# Nanobody design against a Clostridiaceae sigma-70 region 2 protein

The target is an RNA polymerase sigma-70 region 2 domain-containing protein from a Clostridiaceae bacterium, possibly a single domain of it. The site is a helical surface that mixes hydrophobic, polar and charged side chains.

Target sequence: MNEREGQLLKMARNGNVKAFEELTAPHQRIVYNYLLLNCADEYEACRLSQDVFVRVFEMLISDAVDGDLFTCIYRTADEVRRQKAGASRMIS

Starting nanobody: QVQLQESGGGLVQAGGSLRLSCAASGSIFMLNLVGWYRQAPGKQREFVAISNFERTVYAGSVKGRFTISRDNAKNTVYLQMNSLEPEDTAVYYCNVRRGSREYWGQGTQVTVSA

This is the structural model for those sequences.
């Protein structure tokens, strides 16, 4: 993580959404494409990828990120994928 | 709390154009998923266009004719509708979503006459 990324992370931890968006921009397409492999269409992939980054942002501002932010992003993407796969088997 | 108000609907002849606007009472960030949905009489509400910070997705029936955009400085979402067809007749709803928080407008009627 370079000096600019460190500044963006500090700002994002304090709730700065634009800093978070800039910091995570290189990962956004990767997450979308990962989710698309497991979705019926781009509509679903678009919705799920947004859920990933919102969840990560909420964890970040709550000091709940366990370890490195980028690992958290991909771990969260996998959790969202698994929750989508399990939703048809879960009732209520 | 975000409140959404659509405008720009109306009656237009087939082949015409309309631009819908959706004014939000709160800030719209790139993390917000923004979209337009529509509901024709007797049909279920369907997505028309959605956009997040990475992707914009259109329903197949409107792709190439409709364009979603947003102006975060004005807290406004737009839908430019070109080459309108009678089957585009519906109430159009603006939607803004962040995680489990979702906000809908009251809707604006678009009627396309043959």

All structures and outcomes here come from a predictive model and may not match real binding. Numbering is sequential along each chain rather than by an antibody scheme. Each step mutates the baseline, the best design so far, and is compared with it.

## 1. Positions 31 and 97

Mutating leucine 31 to tyrosine and arginine 97 to serine shifts predicted binding unfavorably. In the baseline, CDR1's Leu31 rests against target Val17, Phe20 and Phe57, while CDR3's Arg97 forms a salt bridge with target Asp51. The variant cannot be placed reliably, and either mutation could be responsible.

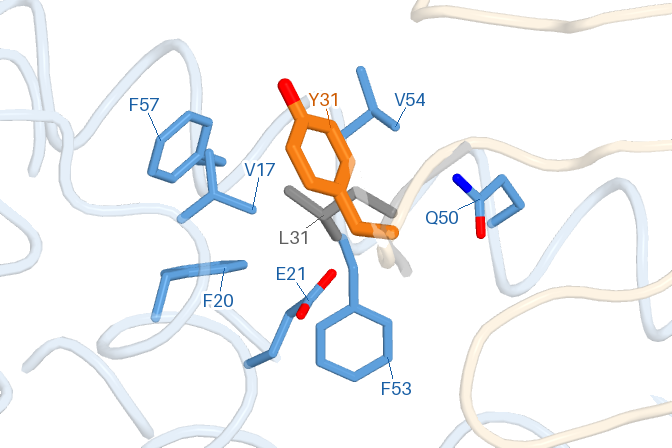
Leucine 31 to tyrosine near target Val17, Phe20 and Phe57, with the old side chain gray, the new one orange and target residues blue. Throughout, dashed lines are the polar contacts of just the one model drawn; the text follows the consensus of the predictions, so the two can differ.

## 2. Position 32

Asparagine 32 to aspartate is predicted to reduce affinity. This CDR1 residue only grazes target Gln50, yet the variant's placement becomes uncertain. So faint a contact does not explain the loss.

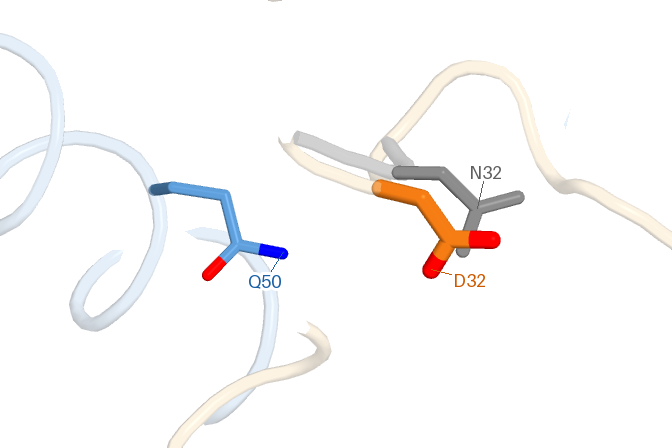
Asparagine 32 to aspartate beside target Gln50.

## 3. Positions 50 and 97

Isoleucine 50 to phenylalanine with arginine 97 to lysine is a large predicted loss for binding. Ile50, in CDR2, lies against target Tyr43 and Cys46. A ring might crowd them, or lysine might pair differently with target Asp51, but no dependable complex emerges to distinguish these possibilities.

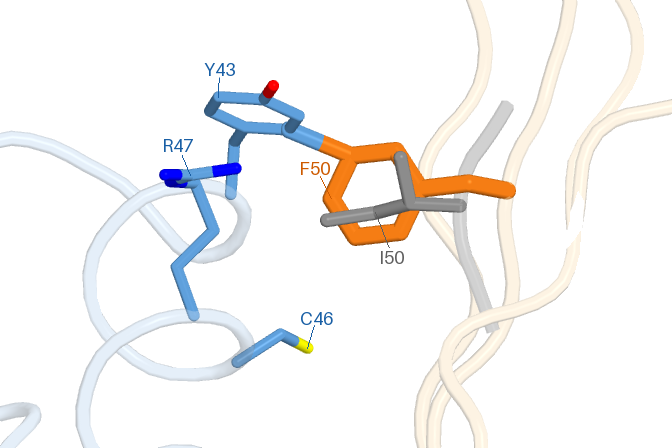
Isoleucine 50 to phenylalanine near target Tyr43, Cys46 and Arg47.

## 4. Positions 29 and 53

Phenylalanine 29 to aspartate with phenylalanine 53 to aspartate renders the binder neither more nor less potent in the model. Originally, binder Phe29 touches target Val17, and binder Phe53 meets Gln28 and the target's own Phe53. Now Asp29 has no stable partner and Asp53 pairs with target Arg47. The nanobody docks differently, so this tie says little about aspartate in the original arrangement.

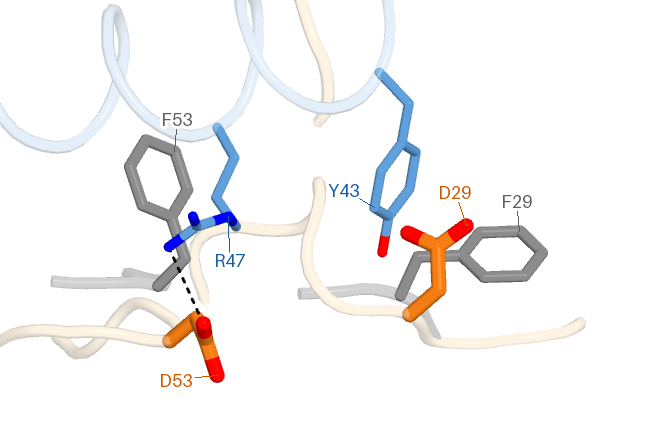
Phenylalanines 29 and 53 to aspartate, with target Tyr43 and Arg47 and the old binder overlaid on the new pose.

## 5. Positions 52 and 97

The binder is changed by asparagine 52 to arginine and arginine 97 to tyrosine. Severe impairment of binding is predicted. Asn52, in CDR2, normally hydrogen bonds to the backbone of target Cys46, a short-range link that long arginine may struggle to make. Tyrosine also removes the charge that pairs with target Asp51. The variant's docking is unresolved.

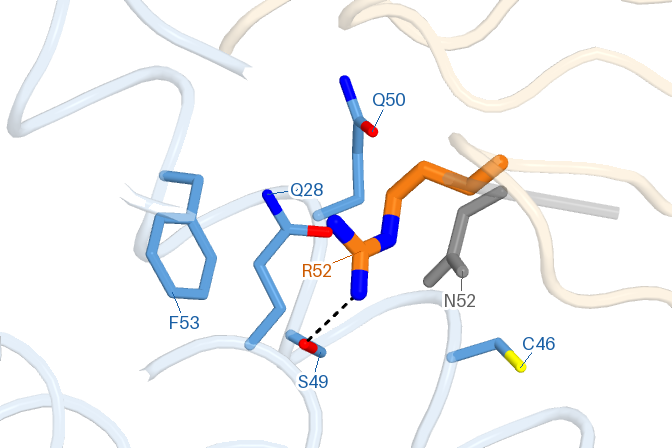
Asparagine 52 to arginine near target Cys46, Ser49 and Gln50.

## 6. Positions 31 and 33

According to the structural model, leucine 31 to serine with leucine 33 to methionine decreases binding. Serine is probably too small and polar for the hydrophobic patch under Leu31, while methionine alters CDR1's contact with target Arg47 and Gln50. No trustworthy complex results, and neither mutation can be singled out.

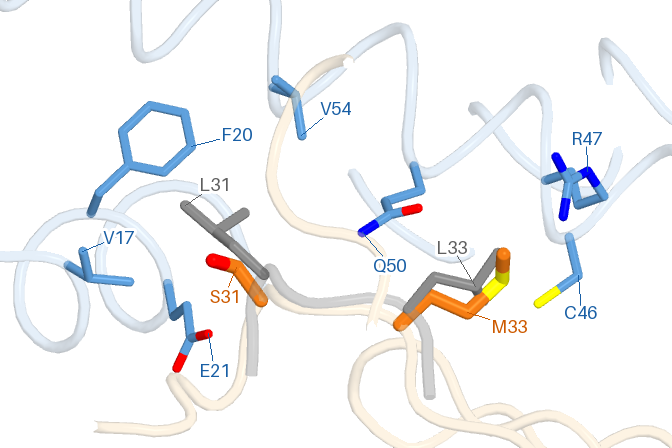
Leucine 31 to serine and leucine 33 to methionine near target Val17, Phe20, Arg47 and Gln50.

## 7. Position 53

Phenylalanine 53 to tyrosine leaves predicted binding about where it was. The ring still meets target Gln28 and Phe53, and the residue adds hydrogen bonds to target Ser49 and the Gln28 backbone. Binder Leu31 loses touch with target Phe57, which may offset them. The starting design remains the baseline.

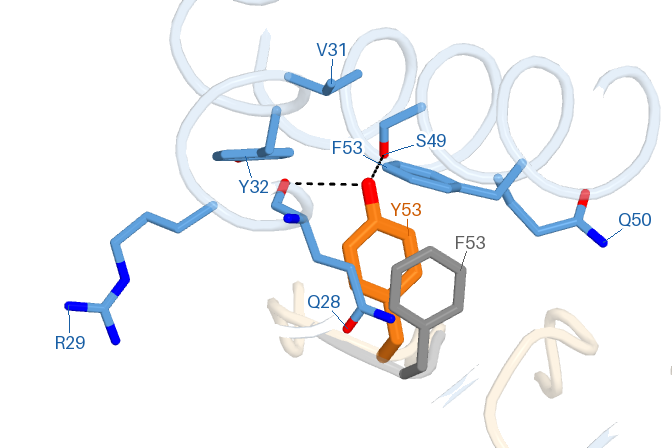
Phenylalanine 53 to tyrosine among target Gln28, Ser49 and Phe53.

## 8. Positions 33 and 53

Leucine 33 to isoleucine with phenylalanine 53 to leucine is predicted to reduce affinity sharply, leaving no credible docking. Both keep their hydrophobic character but change shape: one branches earlier beside target Arg47 and Gln50, and the other loses the ring facing target Phe53. Hydrophobicity alone appears insufficient.

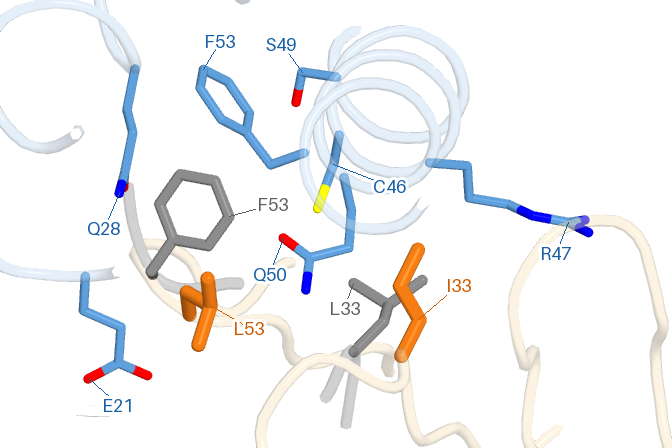
Leucine 33 to isoleucine and phenylalanine 53 to leucine near target Gln28, Arg47, Gln50 and Phe53.

## 9. Position 29

Phenylalanine 29 to methionine is a predicted gain for binding. Both side chains touch target Val17, so the contacts offer no clear reason, though a ring seems unnecessary here. Met29 enters the baseline.

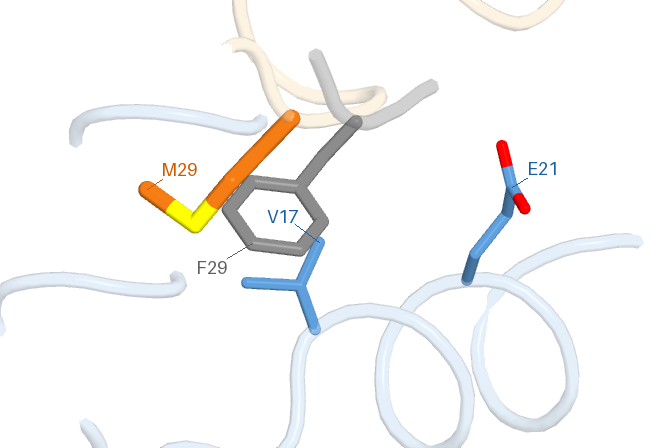
Phenylalanine 29 to methionine near target Val17 and Glu21.

## 10. Position 57

Valine 57 to serine renders the binder far less potent in the model. This CDR2 valine nestles against target Glu42 and Cys46. Serine offers less nonpolar surface, which may be why the variant finds no convincing position.

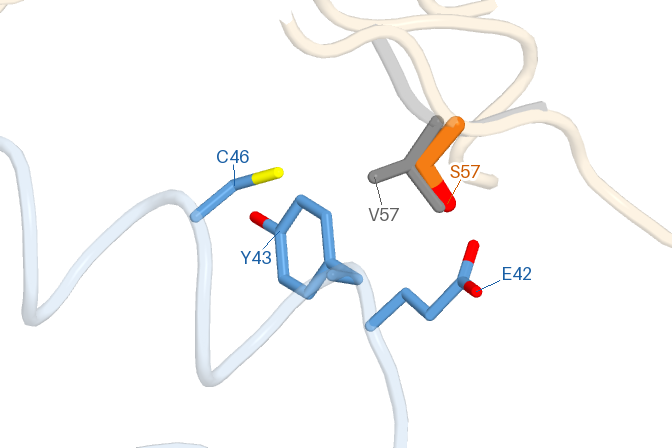
Valine 57 to serine near target Glu42, Tyr43 and Cys46.

## 11. Position 54

The binder is changed by glutamate 54 to phenylalanine. No net effect on binding is predicted. This CDR2 position trades contact with target Arg29 for Tyr32 and Phe53, keeping Gln28, while binder Leu31 loses target Phe53. The exchange appears roughly even, and Glu54 stays.

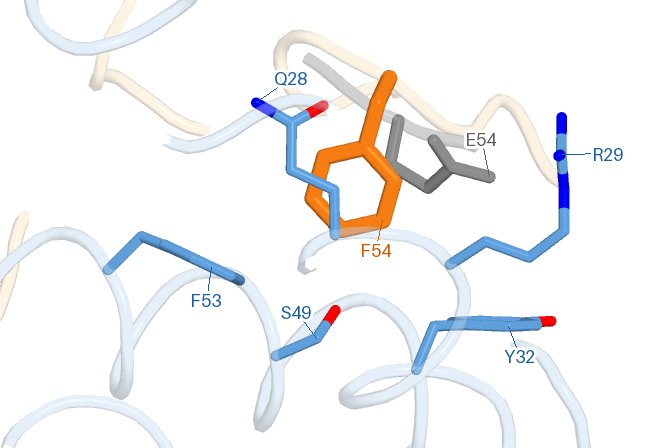
Glutamate 54 to phenylalanine near target Gln28, Arg29, Tyr32 and Phe53.

## 12. Position 33

According to the structural model, leucine 33 to isoleucine, this time alone, decreases binding. Isoleucine touches target Arg47 and Gln50 just as leucine does, so the contacts leave the loss unexplained. This mutation may account for part of the drop in step 8.

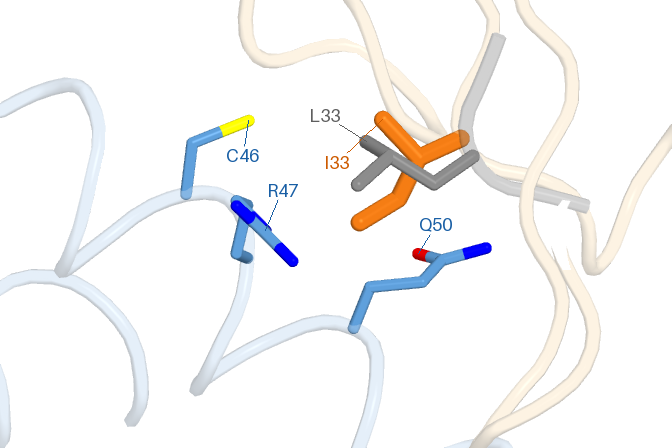
Leucine 33 to isoleucine beside target Arg47 and Gln50.

## 13. Position 97

Arginine 97 to leucine shifts predicted binding very unfavorably, and the docking becomes unreliable. Arginine bridges to target Asp51 while lying against the like-charged Arg47. Leucine removes both the attraction and the repulsion, and its greasy side chain may be poorly suited to these charged neighbors.

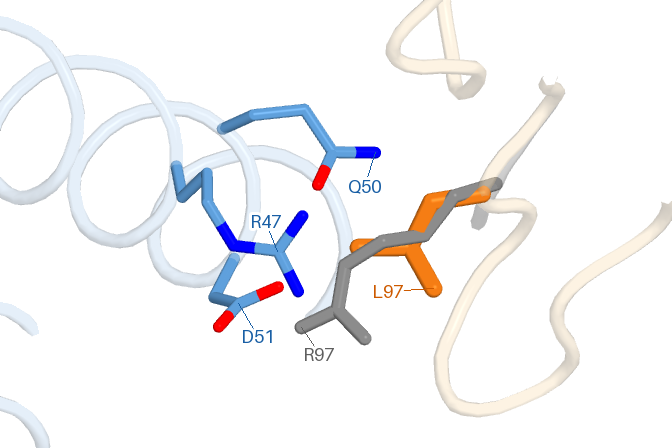
Arginine 97 to leucine near target Arg47, Gln50 and Asp51, with the variant overlaid on the earlier design's pose.

## 14. Positions 30 and 32

Methionine 30 to phenylalanine with asparagine 32 to tyrosine is predicted to enhance affinity. In CDR1, Met30 touches just target Glu21, whereas Phe30 also reaches Val17, Phe20, Gln28 and Phe53, and its backbone hydrogen bonds to Gln50. Binder Tyr32, like the asparagine, only brushes target Gln50.

Elsewhere, binder Phe53 gains target Ser49, and binder Arg55 no longer sits close to the like-charged target Arg29. Broader hydrophobic coverage is a plausible cause, but neither mutation is tested alone. Both enter the baseline.

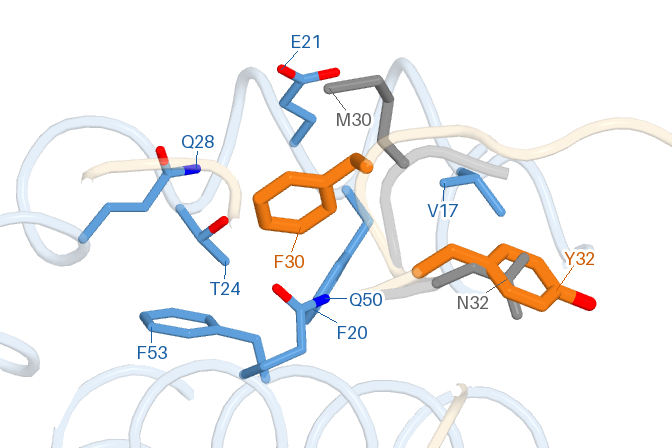
Methionine 30 to phenylalanine and asparagine 32 to tyrosine near target Val17, Phe20, Glu21, Gln50 and Phe53.

## 15. Position 29

Methionine 29 to asparagine is a gain for modelled binding. In the baseline, methionine touches target Val17 and Lys18. Asparagine keeps only Val17, and binder Val57 loses target Tyr43, so added contact cannot explain the improvement. Asn29 is carried forward.

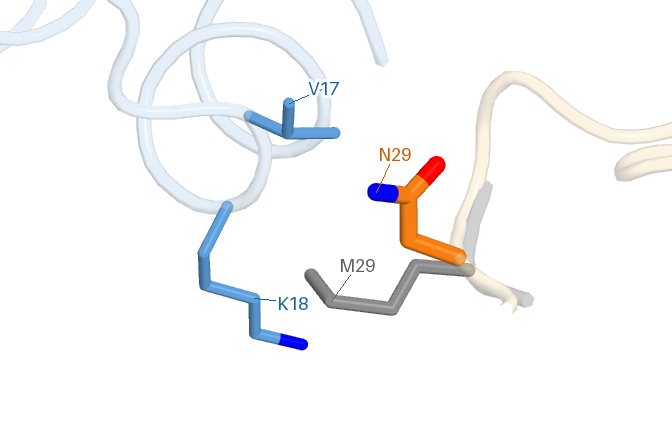
Methionine 29 to asparagine near target Val17 and Lys18.

## 16. Position 29

Asparagine 29 to glutamine renders the binder less potent in the model. Both amides touch target Val17, but binder Phe30 loses target Phe53 and binder Glu54 loses target Tyr32. The extra methylene may nudge the loop enough to disturb contacts farther away.

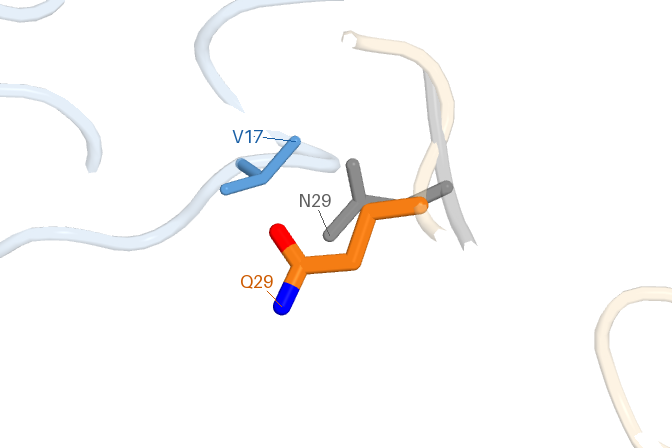
Asparagine 29 to glutamine beside target Val17.

## 17. Positions 33 and 97

The binder is changed by leucine 33 to valine and arginine 97 to threonine. No net effect on binding is expected. Val33 keeps target Gln50 but loses Arg47, which Thr97 only skims, and the Asp51 salt bridge disappears. Binder Asn52 and Val57 also lose their packing against target Gln50 and Cys46, respectively. Relief of repulsion from target Arg47 may compensate. The baseline stands.

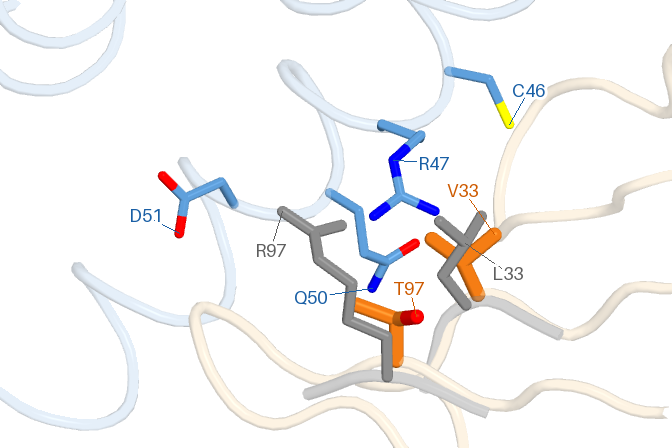
Leucine 33 to valine and arginine 97 to threonine near target Arg47, Gln50 and Asp51.

## 18. Position 31

According to the structural model, leucine 31 to asparagine decreases binding. The backbone hydrogen bond to target Gln50 survives, but contact with Val17, Phe20, Val54 and Phe57 vanishes. Binder Glu54 also trades target Tyr32 for Gln28. The hydrophobic patch likely needs a nonpolar partner, consistent with the tyrosine and serine variants in steps 1 and 6.

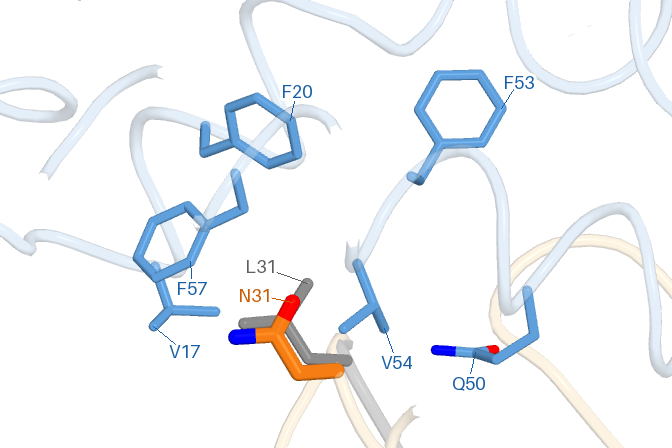
Leucine 31 to asparagine near target Val17, Phe20, Gln50, Val54 and Phe57.

## 19. Position 97

Arginine 97 to serine leaves predicted binding essentially where it was. Serine makes no lasting target contact, so the lost salt bridge to Asp51 may be balanced by the lost repulsion from Arg47. The setback in step 13 therefore probably reflects leucine itself more than the missing bridge. Arg97 stays.

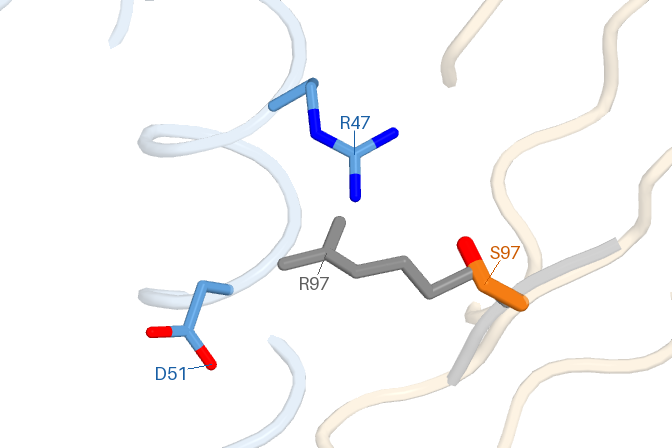
Arginine 97 to serine near target Arg47 and Asp51.

## The resulting design

The best design is the one from step 15. It carries phenylalanine 29 to asparagine, methionine 30 to phenylalanine and asparagine 32 to tyrosine, all in CDR1. Its predicted binding is far better than the starting nanobody's, and its interface is modelled with confidence.

Final sequence: QVQLQESGGGLVQAGGSLRLSCAASGSINFLYLVGWYRQAPGKQREFVAISNFERTVYAGSVKGRFTISRDNAKNTVYLQMNSLEPEDTAVYYCNVRRGSREYWGQGTQVTVSA

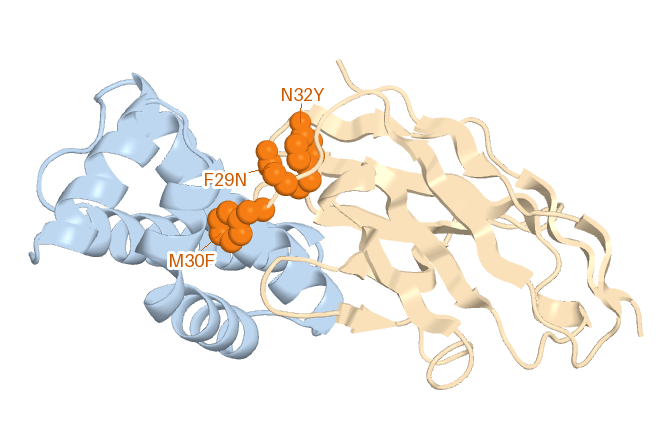
The whole final complex, with the target pale blue, the binder pale orange and the side chains that differ from the start as orange spheres.

## What this target wants

The predictions favor hydrophobic CDR1 side chains over target Val17, Phe20, Phe53, Val54 and Phe57: leucine at binder position 31 and phenylalanine at 30, the latter tested only with tyrosine at 32. Both backbones hydrogen bond to target Gln50. At position 29, asparagine is preferred.

Around target Tyr43 and Cys46, the model favors keeping binder Ile50, Asn52 and Val57, although only Val57 is tested alone. Framework Tyr37 and Phe47 also meet target Tyr43 and are never varied. Binder position 53 accepts phenylalanine or tyrosine, and 54 accepts glutamate or phenylalanine. Binder Glu54, Arg55, Arg97 and Arg98 form salt bridges with target Arg29, Glu42, Asp51 and Glu58, respectively, though position 97 also tolerates a small polar residue.

The predictions argue against polar side chains at binder positions 31 and 57, glutamine at 29, aspartate at 32, isoleucine at 33 and leucine at 97.